# Mutating a minibinder against a PRC-barrel protein

The target is a PRC-barrel domain-containing protein from Natronoarchaeum.

Target sequence: MSSLSDAVGSIVVDAAGDRVGVVTDSDGDRLFVRPEPGALDAVASKFGWMEARRDAYPLAPEHVATAGGGTVRLRE

Starting binder sequence: SLERLMKELRKLYYKEKRKAEKLGIDMERGPAGHSEKKEIELMEKNIKKVLKKASDPKLQEIFKEFRKIAKKVMKELA

All structures and changes in binding described here are computed predictions, not laboratory measurements.

Round 1. R10->L is predicted to impair binding. The mutation removes a positive charge from the binder's first helix, but neither version has a reliable placement on the target, so contacts cannot explain the result. The starting design remains the parent sequence.

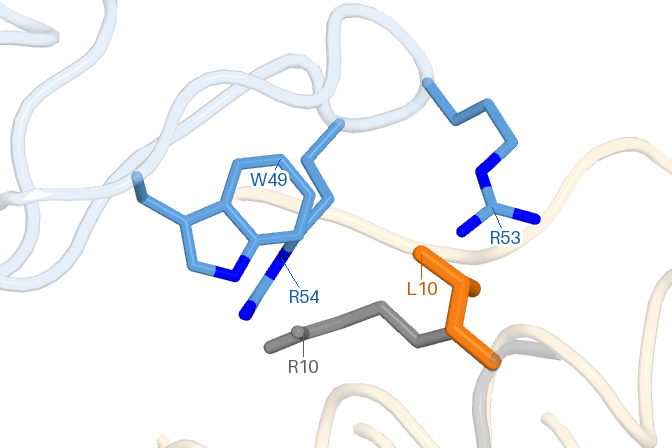
R10->L near target W49, R53 and R54, with the old binder laid onto the new pose (old side chain gray, new orange, target residues blue). These views use one predicted model apiece and draw its polar contacts as dashes; a bond that most other predictions lack is treated as absent in the text.

Round 2. K11->W + Y14->E is also predicted to impair binding. The first helix trades a lysine for a bulky ring and a tyrosine for an acid. Docking remains uncertain, leaving the cause unknown, and both mutations are dropped.

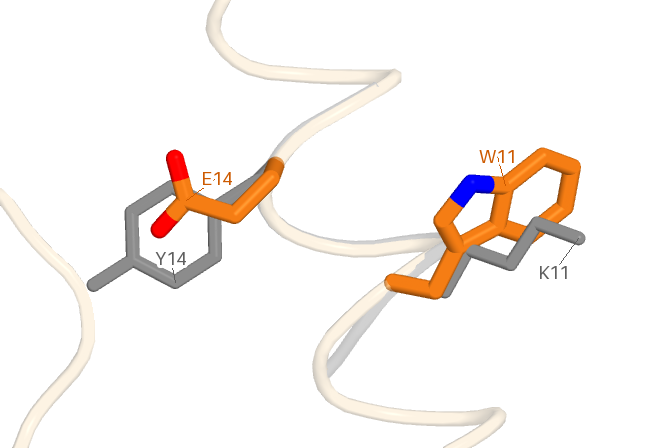
K11->W + Y14->E, with the old binder laid onto the new pose and no target residue close enough to draw.

Round 3. R4->L is predicted to improve binding greatly. The binder now adopts a well-defined pose, with L4, early in the first helix, resting against target loop residue G69. Glycine leaves its backbone exposed, and a compact nonpolar side chain may suit that surface better than a long, positive one. This variant becomes the parent sequence.

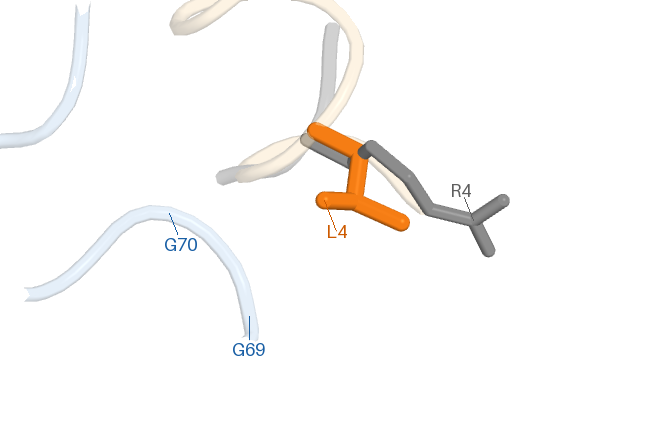
R4->L beside target G69 and G70.

Round 4. K7->E + R18->K is predicted to impair binding severely. In the parent's first helix, K7 hydrogen-bonds to the backbone of target D6 and lies against A7, V8, G9 and G70. Binder R18 hydrogen-bonds to the backbone of target T24 and packs against D25, forming a salt bridge with it. Glutamate cannot donate lysine's hydrogen bond, and lysine has fewer donors than arginine, so either change could explain why the variant loses its defined pose. Neither is kept.

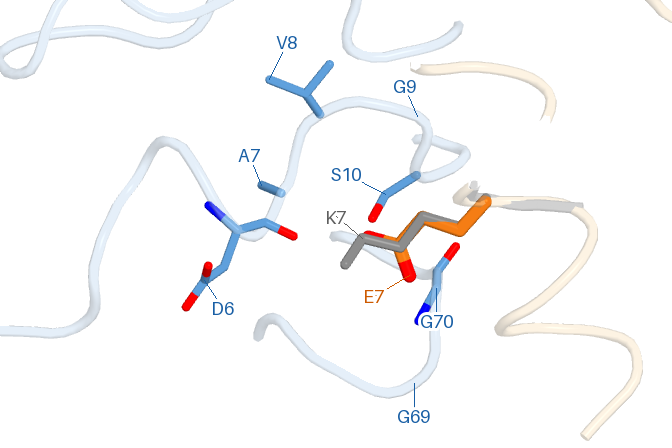
K7->E laid onto the earlier pose, with target D6 through S10, G69 and G70.

Round 5. Together, R10->L + R29->V are predicted to impair binding. On the first helix, L10 still touches target V22 and removes a like charge near target R19, but gives up the packing and backbone hydrogen bond at G9. In the binder's loop, V29 still meets target R34 but loses the salt bridge to D55. The pose also shifts: binder L4 leaves target G69, and binder K7 exchanges target D6 and A7 for I11 and T71. The lost polar contacts probably outweigh any gain, and the parent sequence stands.

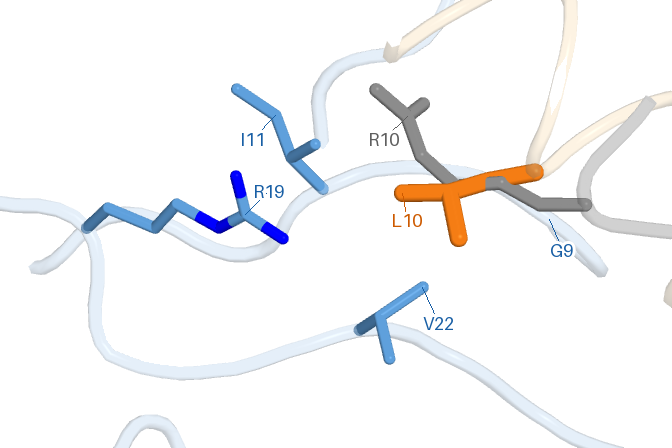
R10->L among target G9, I11, R19 and V22.

Round 6. K7->H + G30->W is predicted to impair binding sharply, and no dependable pose remains. Histidine may be too short to reach the backbone of target D6 as K7 does. Tryptophan may crowd the binder's loop, where the G30 backbone hydrogen-bonds to target R34. The two effects cannot be separated, and the pair is discarded.

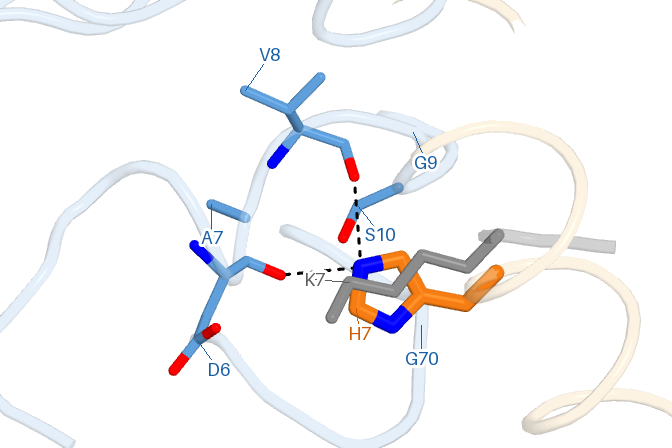
K7->H with target D6 through S10 and G70.

Round 7. The combination K7->N + K11->Y + G30->W is predicted to impair binding greatly. It shortens the side chain that reaches target D6, puts a ring where binder K11 touches target V8, and again enlarges the loop beside target R34. The variant cannot be placed reliably and is set aside. Every replacement of K7 so far has lost the pose, which suggests that this lysine is an anchor, although it has never changed alone.

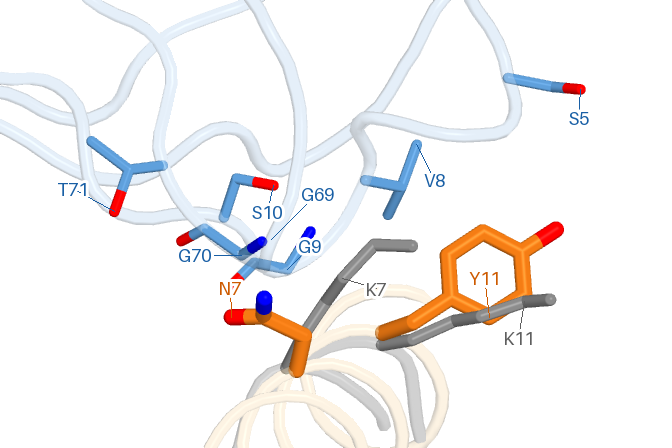
K7->N + K11->Y laid onto the earlier pose, with target residues including V8, G9, G69 and G70.

Round 8. Y14->S + A32->Y + G33->N is predicted to impair binding by a wide margin. In the parent sequence, Y14 on the first helix leans on target T24 and hydrogen-bonds to R34. Binder loop residues A32 and G33 touch target P37 and graze E36, respectively. The variant has no clear pose, perhaps because serine lacks tyrosine's reach or because the loop needs glycine's flexibility. The parent sequence is retained.

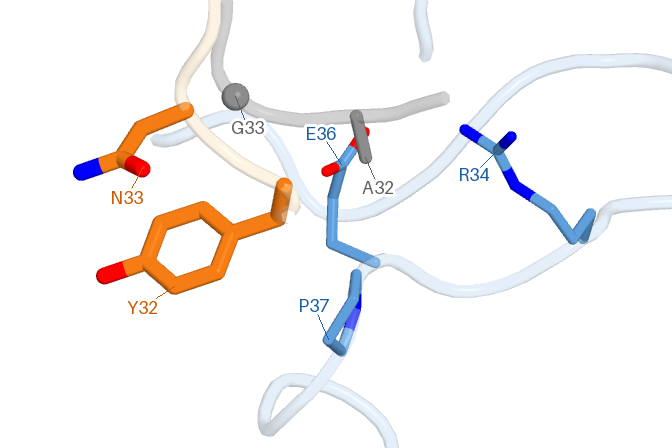
A32->Y + G33->N laid onto the earlier pose, with target R34, E36 and P37.

Round 9. L4->E + G30->L + E41->I is predicted to impair binding. Binder E4 still contacts target G69, L30 preserves the backbone hydrogen bond to target R34, and position 41 in the second helix has no lasting contact either way. Elsewhere, binder R10 leaves target V22, and binder P31 loses its backbone hydrogen bond to target R34. Placing a charge against G69 may be costly, but the contacts identify no single cause. None of these mutations is kept.

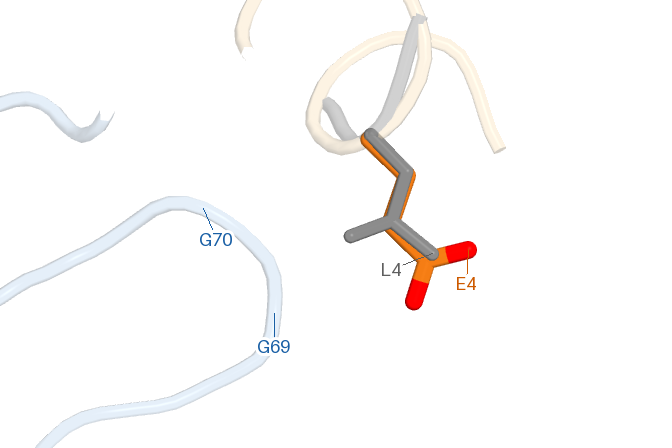
L4->E beside target G69 and G70.

Round 10. With G30->L + A32->F, binding is predicted to improve. Where binder A32 touches only target P37, F32 spreads across R34, E36 and P37, while L30 maintains the backbone hydrogen bond to target R34. Binder R10 and P31 lose the same contacts as in round 9. The ring's broader packing is a plausible source of the gain, though it is not tested alone. Both mutations enter the parent sequence.

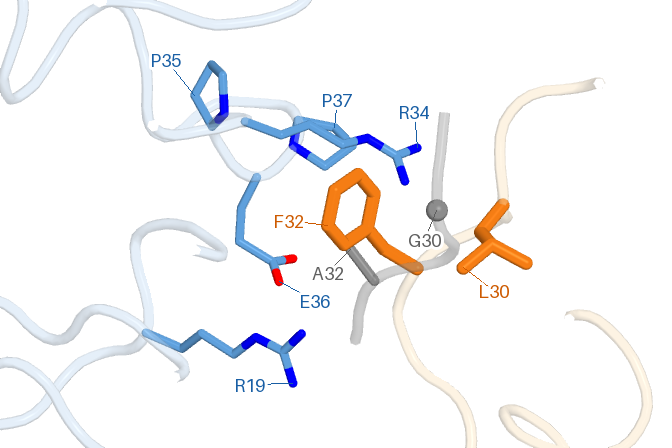
G30->L + A32->F with target R19 and R34 through P37.

Round 11. L42->N is predicted to leave binding essentially unchanged. Neither leucine nor asparagine makes a persistent target contact from this site in the second helix, which probably explains the indifference. The parent sequence keeps L42.

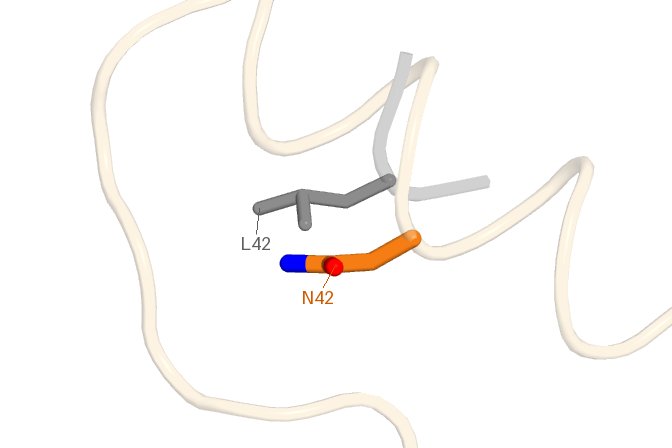
L42->N, with no target residue close enough to draw.

Round 12. E3->P + K11->R + V73->A is predicted to improve binding. Near the start of the first helix, P3 only brushes target G69 and G70, as E3 does. Binder R11 takes over lysine's contact with target V8, and position 73 in the third helix makes no regular contact before or after. These similar contacts do not explain the gain. All three mutations are carried forward.

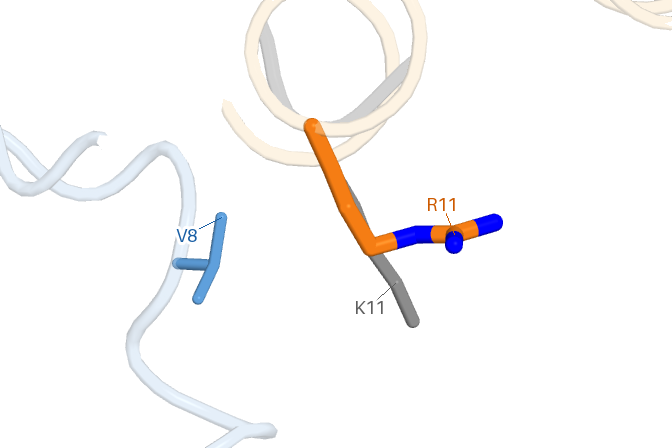
K11->R beside target V8.

Round 13. P3->Q + Y14->F + F32->A is predicted to impair binding strongly. Binder Q3 makes only glancing contacts. F14 lies against target V22 and T24 but lacks the hydroxyl for a hydrogen bond to R34. Binder A32 keeps target E36 and P37 while losing R34 and P35, both covered by F32 in the parent sequence, and the L30 backbone also releases R34. This combined retreat from target R34 probably accounts for the result, and the variant is rejected.

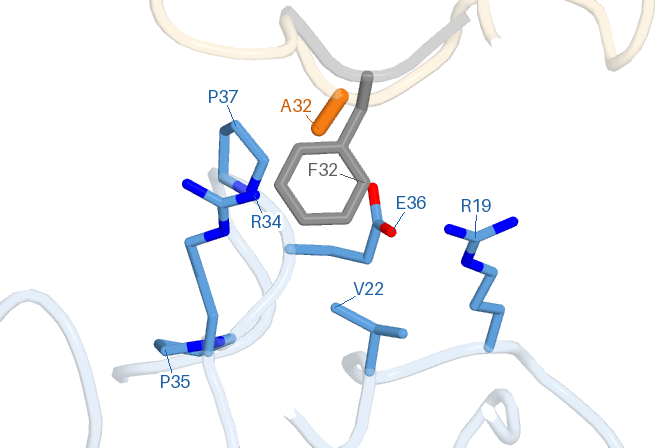
F32->A with target R19, V22 and R34 through P37.

Round 14. R18->Q + R29->K + L30->N is predicted to impair binding heavily. Binder Q18 hydrogen-bonds to target D25 but loses the salt bridge and the bond to the T24 backbone. K29, though still positive, does not maintain the salt bridge to target D55. Binder N30 touches and hydrogen-bonds to target R34, yet F32 comes away from target P35, E36 and P37. New contacts, including a salt bridge from binder E39 to target R19, apparently cannot compensate, so the parent sequence stays.

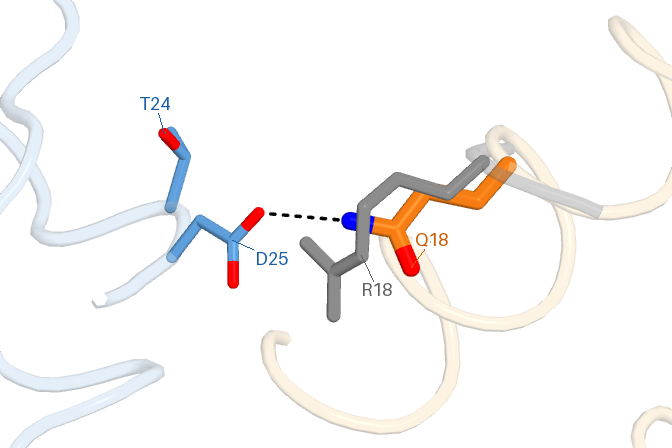
R18->Q with target T24 and D25.

Round 15. On its own, K17->R is predicted to impair binding greatly. K17 in the first helix only grazes target D55, whereas R17 forms a salt bridge with it. That seemingly favorable contact does not explain the loss, and it shows that a new salt bridge need not make a better design. K17 is retained.

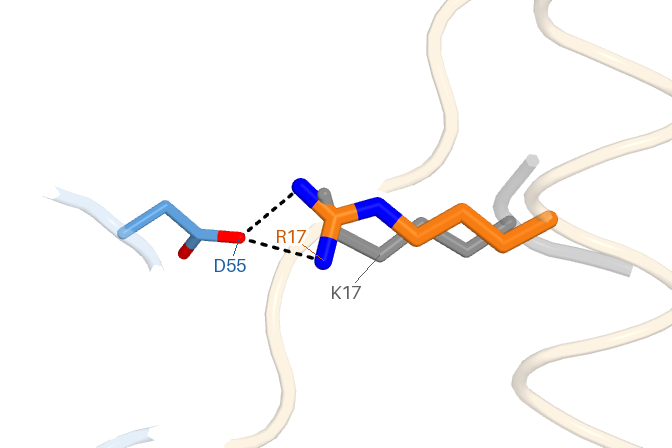
K17->R beside target D55.

Round 16. R18->Q alone is predicted to impair binding and is not adopted. Glutamine offers target D25 a neutral hydrogen bond in place of arginine's salt bridge and packing, and it misses the T24 backbone. Both charge and reach therefore seem useful here. The loss is smaller than in round 14, suggesting that the loop mutations there add harm of their own.

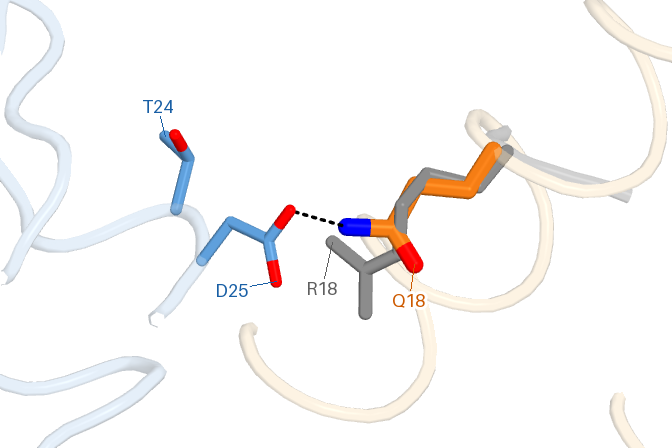
R18->Q beside target T24 and D25.

The best design is the parent sequence from round 12, carrying E3->P + R4->L + K11->R + G30->L + A32->F + V73->A. It has a confidently modelled interface and is predicted to bind far better than the starting design.

Final binder sequence: SLPLLMKELRRLYYKEKRKAEKLGIDMERLPFGHSEKKEIELMEKNIKKVLKKASDPKLQEIFKEFRKIAKKAMKELA

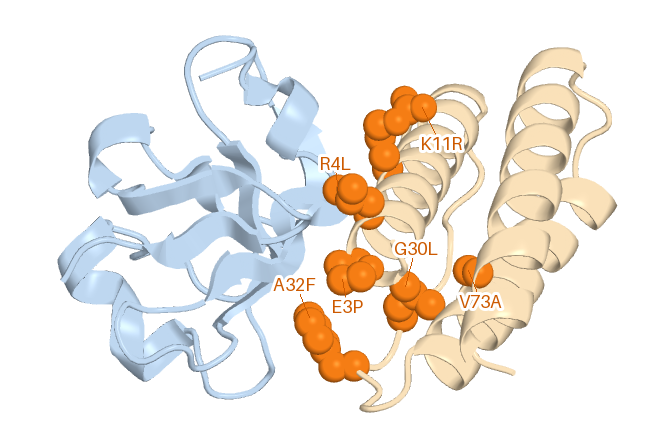
The final complex, with the target pale blue, the binder pale orange and side chains that differ from the start as orange spheres.

The predictions favor a binder that meets this target with its first helix and the following loop. On the helix, they favor leucine at position 4 against target G69, the only gain traced to a single mutation. They also favor long, positive hydrogen-bond donors that reach the target's backbone: K7 to target D6, R10 to target G9, and R18 to target T24, with a salt bridge to D25. Binder R11 rests on target V8, while Y14 supplies a ring for target T24 and a hydroxyl for R34. In the loop, they favor R29 paired with target D55, a backbone hydrogen bond from position 30 to target R34, and phenylalanine at 32 across target R34 through P37. Apart from L4 and R18, these preferences are inferred from combined mutations.

The predictions argue against shortening or neutralizing those donors, stripping contacts from target R34, and placing arginine at binder position 4 or 17. Even a mutation that preserves charge can be costly at this modelled interface.